A binder to this MarR family transcriptional regulator from Halomonas had to cover a chemically mixed site, where aliphatic side chains on helices lay beside charged residues and short loops. The problem was to bury the nonpolar surface while satisfying the polar groups around it. All structures and binding effects described here were computed, not measured.

Target sequence: MQVIGIPSGSEVKHSAYIDHIRSGACRRQQEAALAVLALSAQPLTRHEIAELAGMALSGACGRVAELLDLDYVEVAGTVKPAGVRSPRSTLQLTDKGRTEAARILEELAA

Starting nanobody: QVQLVESGGGLVQAGGSLRLSCAASGFSLSGSLTAWYRQAPGKEREWVAAIFTVGGPQRYADSVKGRFTISRDNAKNTVYLQMNSLKPEDTAVYYCNVLRVRPKNLLGYYWGQGTQVTVSA

Backbone model:
Amino acid sequence: MQVIGIPSGSEVKHSAYIDHIRSGACRRQQEAALAVLALSAQPLTRHEIAELAGMALSGACGRVAELLDLDYVEVAGTVKPAGVRSPRSTLQLTDKGRTEAARILEELAA
Amino acid sequence: QVQLVESGGGLVQAGGSLRLSCAASGFSLSGSLTAWYRQAPGKEREWVAAIFTVGGPQRYADSVKGRFTISRDNAKNTVYLQMNSLKPEDTAVYYCNVLRVRPKNLLGYYWGQGTQVTVSA
Repeated sequence: MQVIGIPSGSEVKHSAYIDHIRSGACRRQQEAALAVLALSAQPLTRHEIAELAGMALSGACGRVAELLDLDYVEVAGTVKPAGVRSPRSTLQLTDKGRTEAARILEELAA
Repeated sequence: QVQLVESGGGLVQAGGSLRLSCAASGFSLSGSLTAWYRQAPGKEREWVAAIFTVGGPQRYADSVKGRFTISRDNAKNTVYLQMNSLKPEDTAVYYCNVLRVRPKNLLGYYWGQGTQVTVSA
């Protein structure tokens, strides 16, 4: 989704402007998540995606939810990392997601 | 200018060891995800190992687990692949592959030129 009509100025309103900025950042973060999953070549937790793609965990959770809904990503299983109380889902690319990630990486290399 | 240069390949007998290097210039590997891939003649390129950014894990393909070790030297801006107990089936061109990430954005995706590893029986 492209960001259109971002207000310029000295202040950020909480409402539509914040949502508009997040919508633009959402696309770049979705692309980063897909690329990181492609290069890892194995399933990653949301925490790992956040760390590798340089985003907050809350952002990674949002991006993963969107990518699951779009059928770019799927749950591969669960893991229980050391020092963690609850199992964490791991995520991997679907075939559709692999195609999109390849396109993203190819454009980045050009 | 961004550049990746692989080195350390060569001819070695089965059971031997080699250490591959991937040296980067123009950006820092500490902020990047680095992977090694290999491609044998007539086969598709396969993932071998990856080392993530600072504090992240190292991951290995099952076929090399326990024999290969990936590491990074930040002072030399170089990622290494230590290959022990080499087998003829490890014969391939080995490629360094780097994904450069900043918070919330992808900055670059690079491949090295490849370095030949040949393991004789």

Numbering was sequential along each chain, without an antibody scheme. All mutations were in the nanobody, and each mutant was built on and compared with the template, the best design up to that point.

## Mutant 1

With Gly55→His/Leu99→Pro, predicted binding was greatly diminished, and no reliable complex emerged. Gly55 in CDR2 had only grazed target Glu51, whereas Leu99 in CDR3 had rested against target Ala35, Val36 and Leu39. Proline probably disturbed that nonpolar fit, although the two mutations were not separated.

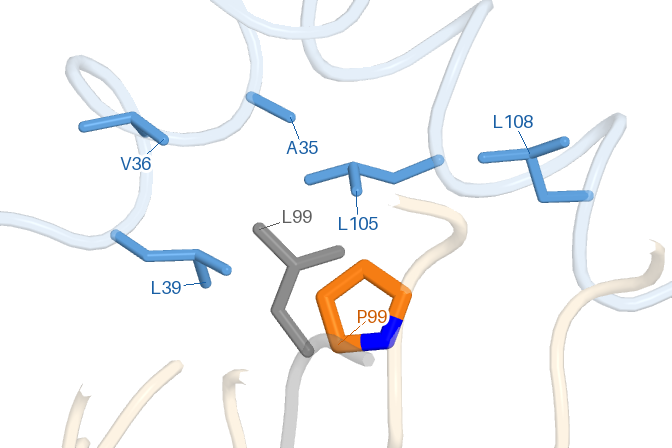
Leu99→Pro near target Ala35, Val36 and Leu39, with the old side chain gray, the new one orange and target residues blue. Dashes in these pictures mark polar contacts in a single prediction; the text goes by what most predictions agree on, which may be fewer bonds.

## Mutant 2

For Phe52→Leu/Pro57→Leu, predicted affinity went up, and this mutant became the template. In CDR2, residue 52 kept its contact with target Leu52 and exchanged target Leu44 for Ser40, while the new Leu57 brushed target Glu48. Framework Trp47 gained a hydrogen bond to the backbone of target Leu39, and the binder's Tyr60 backbone gained one to target Gln42. The pair may have let the framework settle closer.

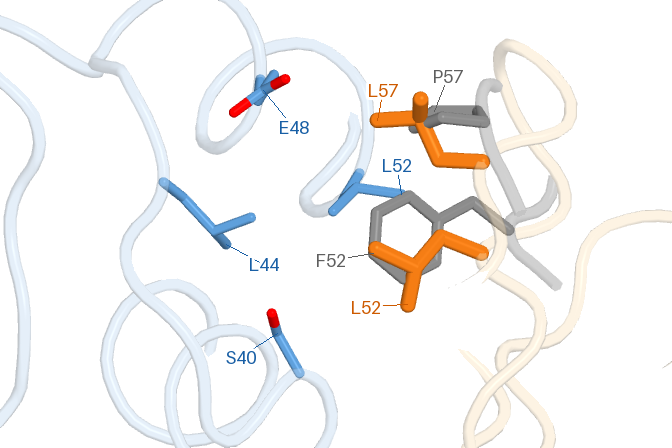
Phe52→Leu/Pro57→Leu with target Ser40, Leu44, Glu48 and Leu52.

## Mutant 3

According to the model, Gly55→Lys/Gly56→Ala/Gly108→Lys likely enhanced binding, and all three were carried forward. Gly55 in CDR2 and Gly108 in CDR3 had lightly touched target Glu51 and Leu108, respectively, but none of the new residues made a persistent contact. The contacts did not explain the gain.

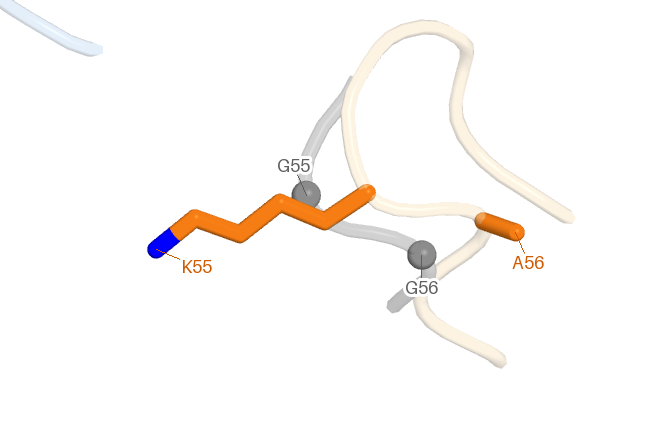
Gly55→Lys/Gly56→Ala, with the old binder laid onto the new pose and no target residue close enough to draw.

## Mutant 4

With Asn105→Leu in the binder, the complex was expected to be less stable, and the template was kept. This CDR3 position traded a glancing contact with target Arg28 for packing against target Gln29. The extra packing did not account for the decline, but a polar amide may have suited these polar neighbors better.

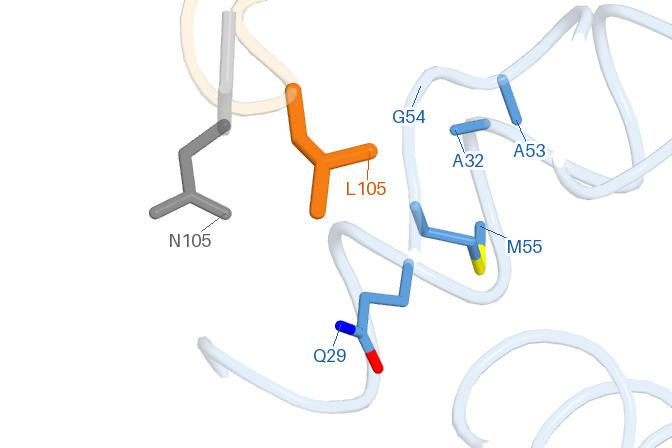
Asn105→Leu with target Gln29, Ala32, Ala53 and Gly54.

## Mutant 5

Once Leu33→Gly/Leu107→Trp was made, the modelled interaction was severely undermined, leaving no dependable pose. Leu33 in CDR1 had contacted target Val36, Leu39 and Leu52, and Leu107 in CDR3 had lain against target Glu31, Ala32 and Leu108. Either a cavity left by glycine or crowding by tryptophan could have been responsible.

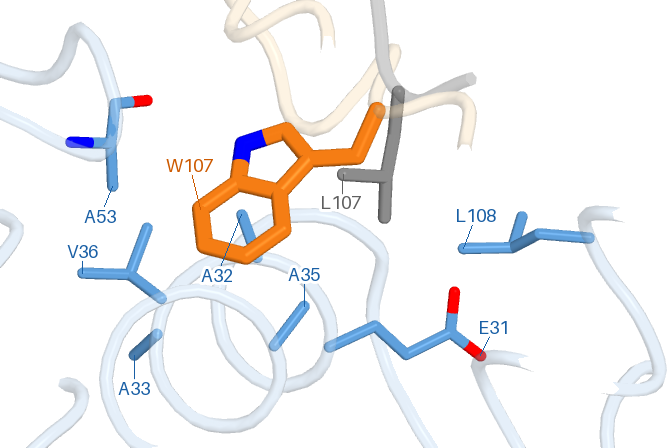
Leu107→Trp laid onto the template's pose, near target Glu31, Ala32 and Leu108.

## Mutant 6

Arg59→Thr/Tyr109→Arg sharply diminished predicted binding, and the binder could not be placed with confidence. Arg59 in CDR2 had leaned on target Gln42, and Tyr109 in CDR3 had covered target Leu105 and Leu108. Shortening the first or putting a charge on the leucines could each have been costly.

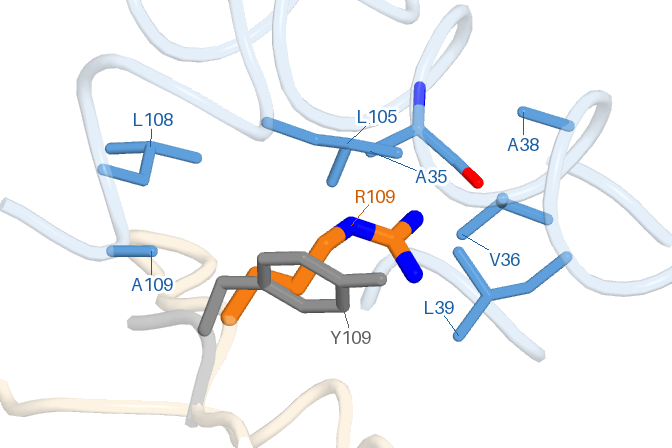
Tyr109→Arg laid onto the template's pose, near target Leu39, Leu105 and Leu108.

## Mutant 7

For Val101→Phe, predicted affinity fell steeply, with no credible binding mode. Val101 in CDR3 had sat against target Ala53. Since both side chains were nonpolar, the likely problem was too little room for a phenyl ring.

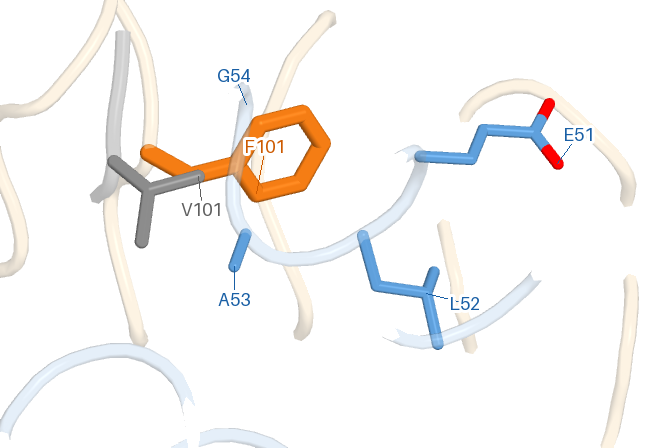
Val101→Phe laid onto the template's pose, near target Leu52, Ala53 and Gly54.

## Mutant 8

The model indicated that Tyr109→Lys likely weakened binding greatly, and it gave no trustworthy pose. This single mutation showed the position to be sensitive in its own right. A flexible, charged chain was presumably a poor substitute for the ring that had covered target Leu105 and Leu108.

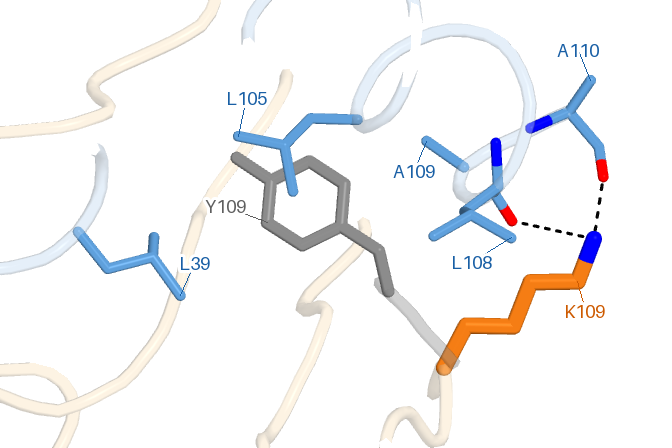
Tyr109→Lys with target Leu39, Leu105, Leu108 and Ala109.

## Mutant 9

With Leu99→Arg, the complex was expected to be far less stable, and its geometry was uncertain. Target Ala35, Val36 and Leu39, which the leucine had contacted, offered nothing to neutralize a buried guanidinium group, and the longer side chain may also have fitted badly.

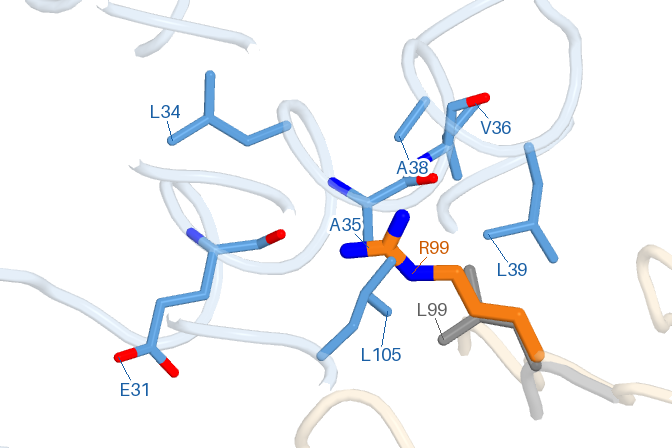
Leu99→Arg laid onto the template's pose, near target Ala35, Val36 and Leu39.

## Mutant 10

After Leu33→Val/Val54→Asn/Tyr109→Ile, the predicted interaction was badly undermined, and no pose was convincing. Val54 in CDR2 had made no lasting contact. The other two mutations stayed hydrophobic but put smaller, β-branched side chains against target Val36, Leu39 and Leu52 and against target Leu105 and Leu108. Shape may therefore have mattered, though no one mutation could be blamed.

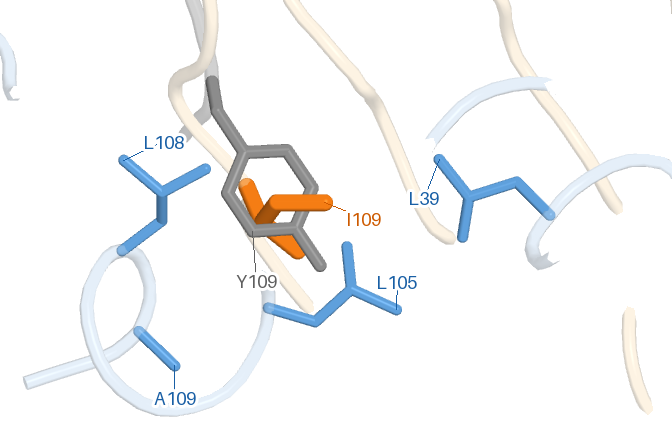
Tyr109→Ile with target Leu39, Leu105, Leu108 and Ala109.

## Mutant 11

Leu107→Gln left predicted binding much diminished, without a well-defined complex. The leucine had fitted against target Glu31, Ala32 and Leu108. Glutamine was similar in size, which suggested that this spot needed a nonpolar side chain despite the nearby glutamate.

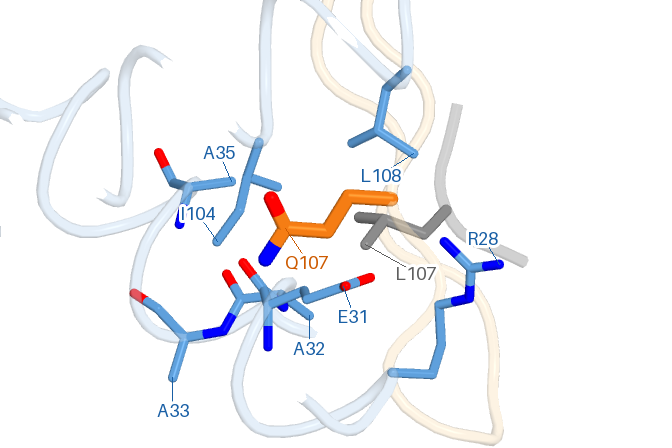
Leu107→Gln laid onto the template's pose, near target Glu31, Ala32 and Leu108.

## Mutant 12

For Leu33→His, predicted affinity rose, and the mutant became the template. Histidine gave up target Val36 but still packed against target Leu39 and Leu52, and it hydrogen-bonded to the backbone of the latter. Unlike glycine or valine, it apparently combined enough bulk with a well-placed polar group. The binder's Lys104 backbone also gained a hydrogen bond to target Arg28, and its Tyr109 reached target Ala109.

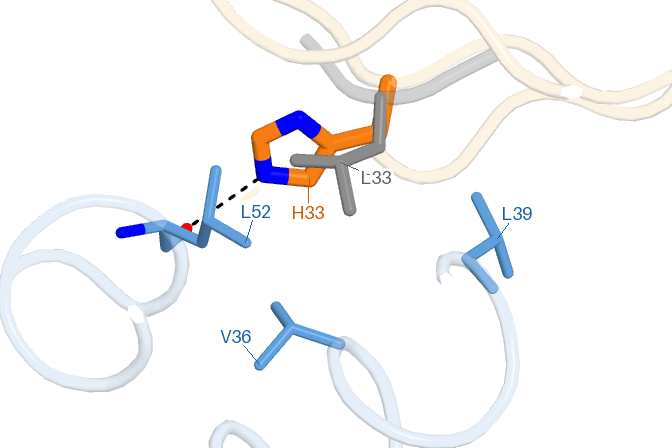
Leu33→His with target Val36, Leu39 and Leu52.

## Mutant 13

By the model's account, Asn105→Gly/Leu107→Tyr likely reduced binding by a wide margin. In the current template, Asn105 had contacted target Arg28 and Gln29 and hydrogen-bonded to the backbone of target Ala53 and Gly54. Glycine kept none of this, and Tyr107 only skimmed target Leu108. The binder's Leu106 moved against target Glu31, Ala32 and Ala35, while its Leu99 lost target Val36, suggesting an unfavorable rearrangement of CDR3.

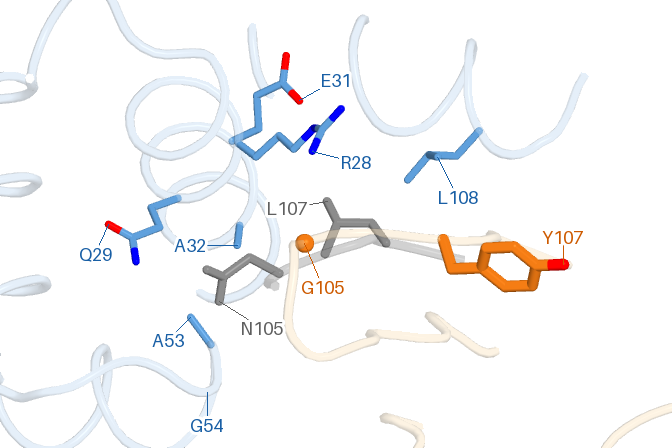
Asn105→Gly/Leu107→Tyr with target Arg28, Gln29, Glu31, Ala32, Ala53, Gly54 and Leu108.

## Mutant 14

With Thr53→Gly, the complex was expected to be more stable, and the mutation was carried forward. This CDR2 residue lost most of its contact with target Leu52, but the binder's adjacent Leu52 gained packing against target Leu39. Removing the side chain may have freed the loop to seat its neighbor better.

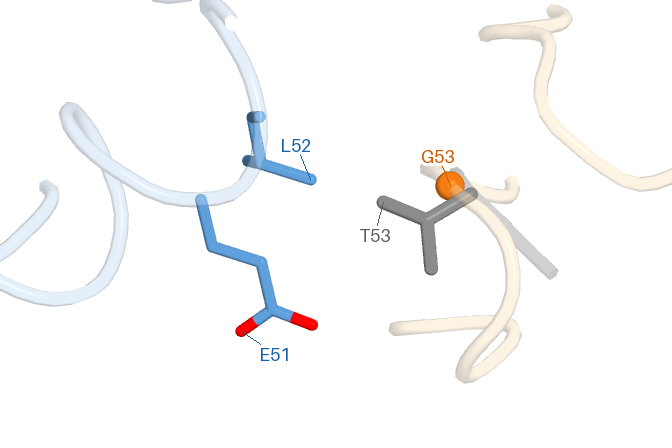
Thr53→Gly with target Glu51 and Leu52.

## Mutant 15

Once Thr34→Met/Asn97→Val/Leu99→Ile was introduced, the modelled interaction was strongly undermined. Positions 34 in CDR1 and 97 in CDR3 lost their faint contacts with target Leu39. Ile99 kept target Leu39 and reached target Leu105, but left target Ala35 and Val36, a shift that plausibly contributed to the decline.

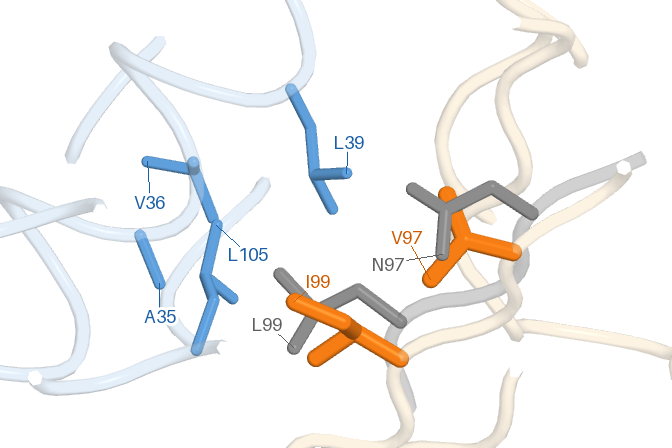
Asn97→Val/Leu99→Ile with target Ala35, Val36, Leu39 and Leu105.

## Mutant 16

With Ala50→Gly/Leu99→Ile, predicted binding was greatly diminished. Position 50 in CDR2 lost its light touch on target Leu39, and Ile99 contacted only that residue. The binder's Trp47 lost its hydrogen bond, and its Leu52 left target Leu39 and Ser40. New hydrogen bonds from binder Tyr37, Val54 and Arg59 to target Leu39, Glu51 and Pro43, respectively, did not compensate. Isoleucine's branching was the shared suspect in both Ile99 mutants, but it was never tested alone.

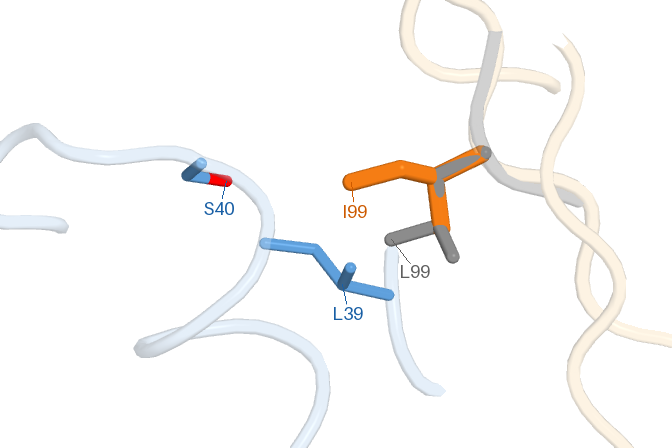
Leu99→Ile near target Leu39 and Ser40, with the old binder laid onto the new pose.

## Final design and site requirements

Mutant 14 was the best design, with a confidently modelled interface and far better predicted binding than the start. It carried Leu33→His/Phe52→Leu/Thr53→Gly/Gly55→Lys/Gly56→Ala/Pro57→Leu/Gly108→Lys.

Final sequence: QVQLVESGGGLVQAGGSLRLSCAASGFSLSGSHTAWYRQAPGKEREWVAAILGVKALQRYADSVKGRFTISRDNAKNTVYLQMNSLKPEDTAVYYCNVLRVRPKNLLKYYWGQGTQVTVSA

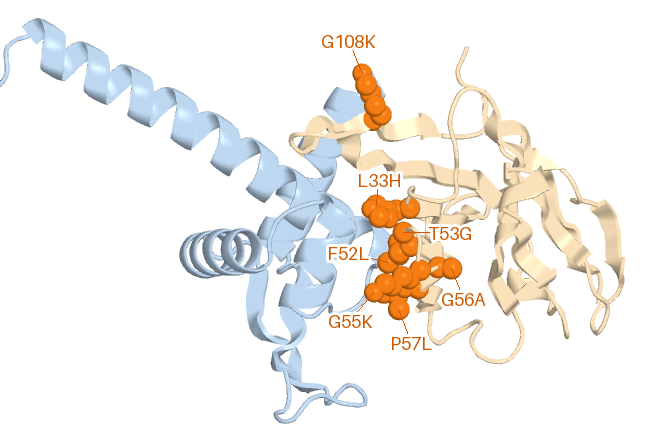
The final complex, with the target pale blue, the binder pale orange and side chains that differ from the start as orange spheres.

The predictions favored a closely fitted nonpolar core from CDR3: Leu99 on target Ala35, Val36 and Leu39, a compact Val101 on target Ala53, Leu107 on target Glu31, Ala32 and Leu108, and aromatic Tyr109 on target Leu105, Leu108 and Ala109. In CDR2, they favored Leu52 against target Leu39, Ser40 and Leu52, with glycine beside it.

Around this core, the preferred design hydrogen-bonded to the target backbone, through His33 at target Leu52, Trp47 at target Leu39, and Asn105 at target Ala53 and Gly54. Its Lys55 and Arg59 formed salt bridges with target Glu51 and Glu48, respectively, though neither was tested alone.

The predictions disfavored positive charge at binder positions 99 and 109, a bulky ring at 101, a polar amide at 107 and leucine at 105. Smaller residues at 33, aromatics at 107 and isoleucine at 99 or 109 also fared poorly, but were seen only alongside other mutations.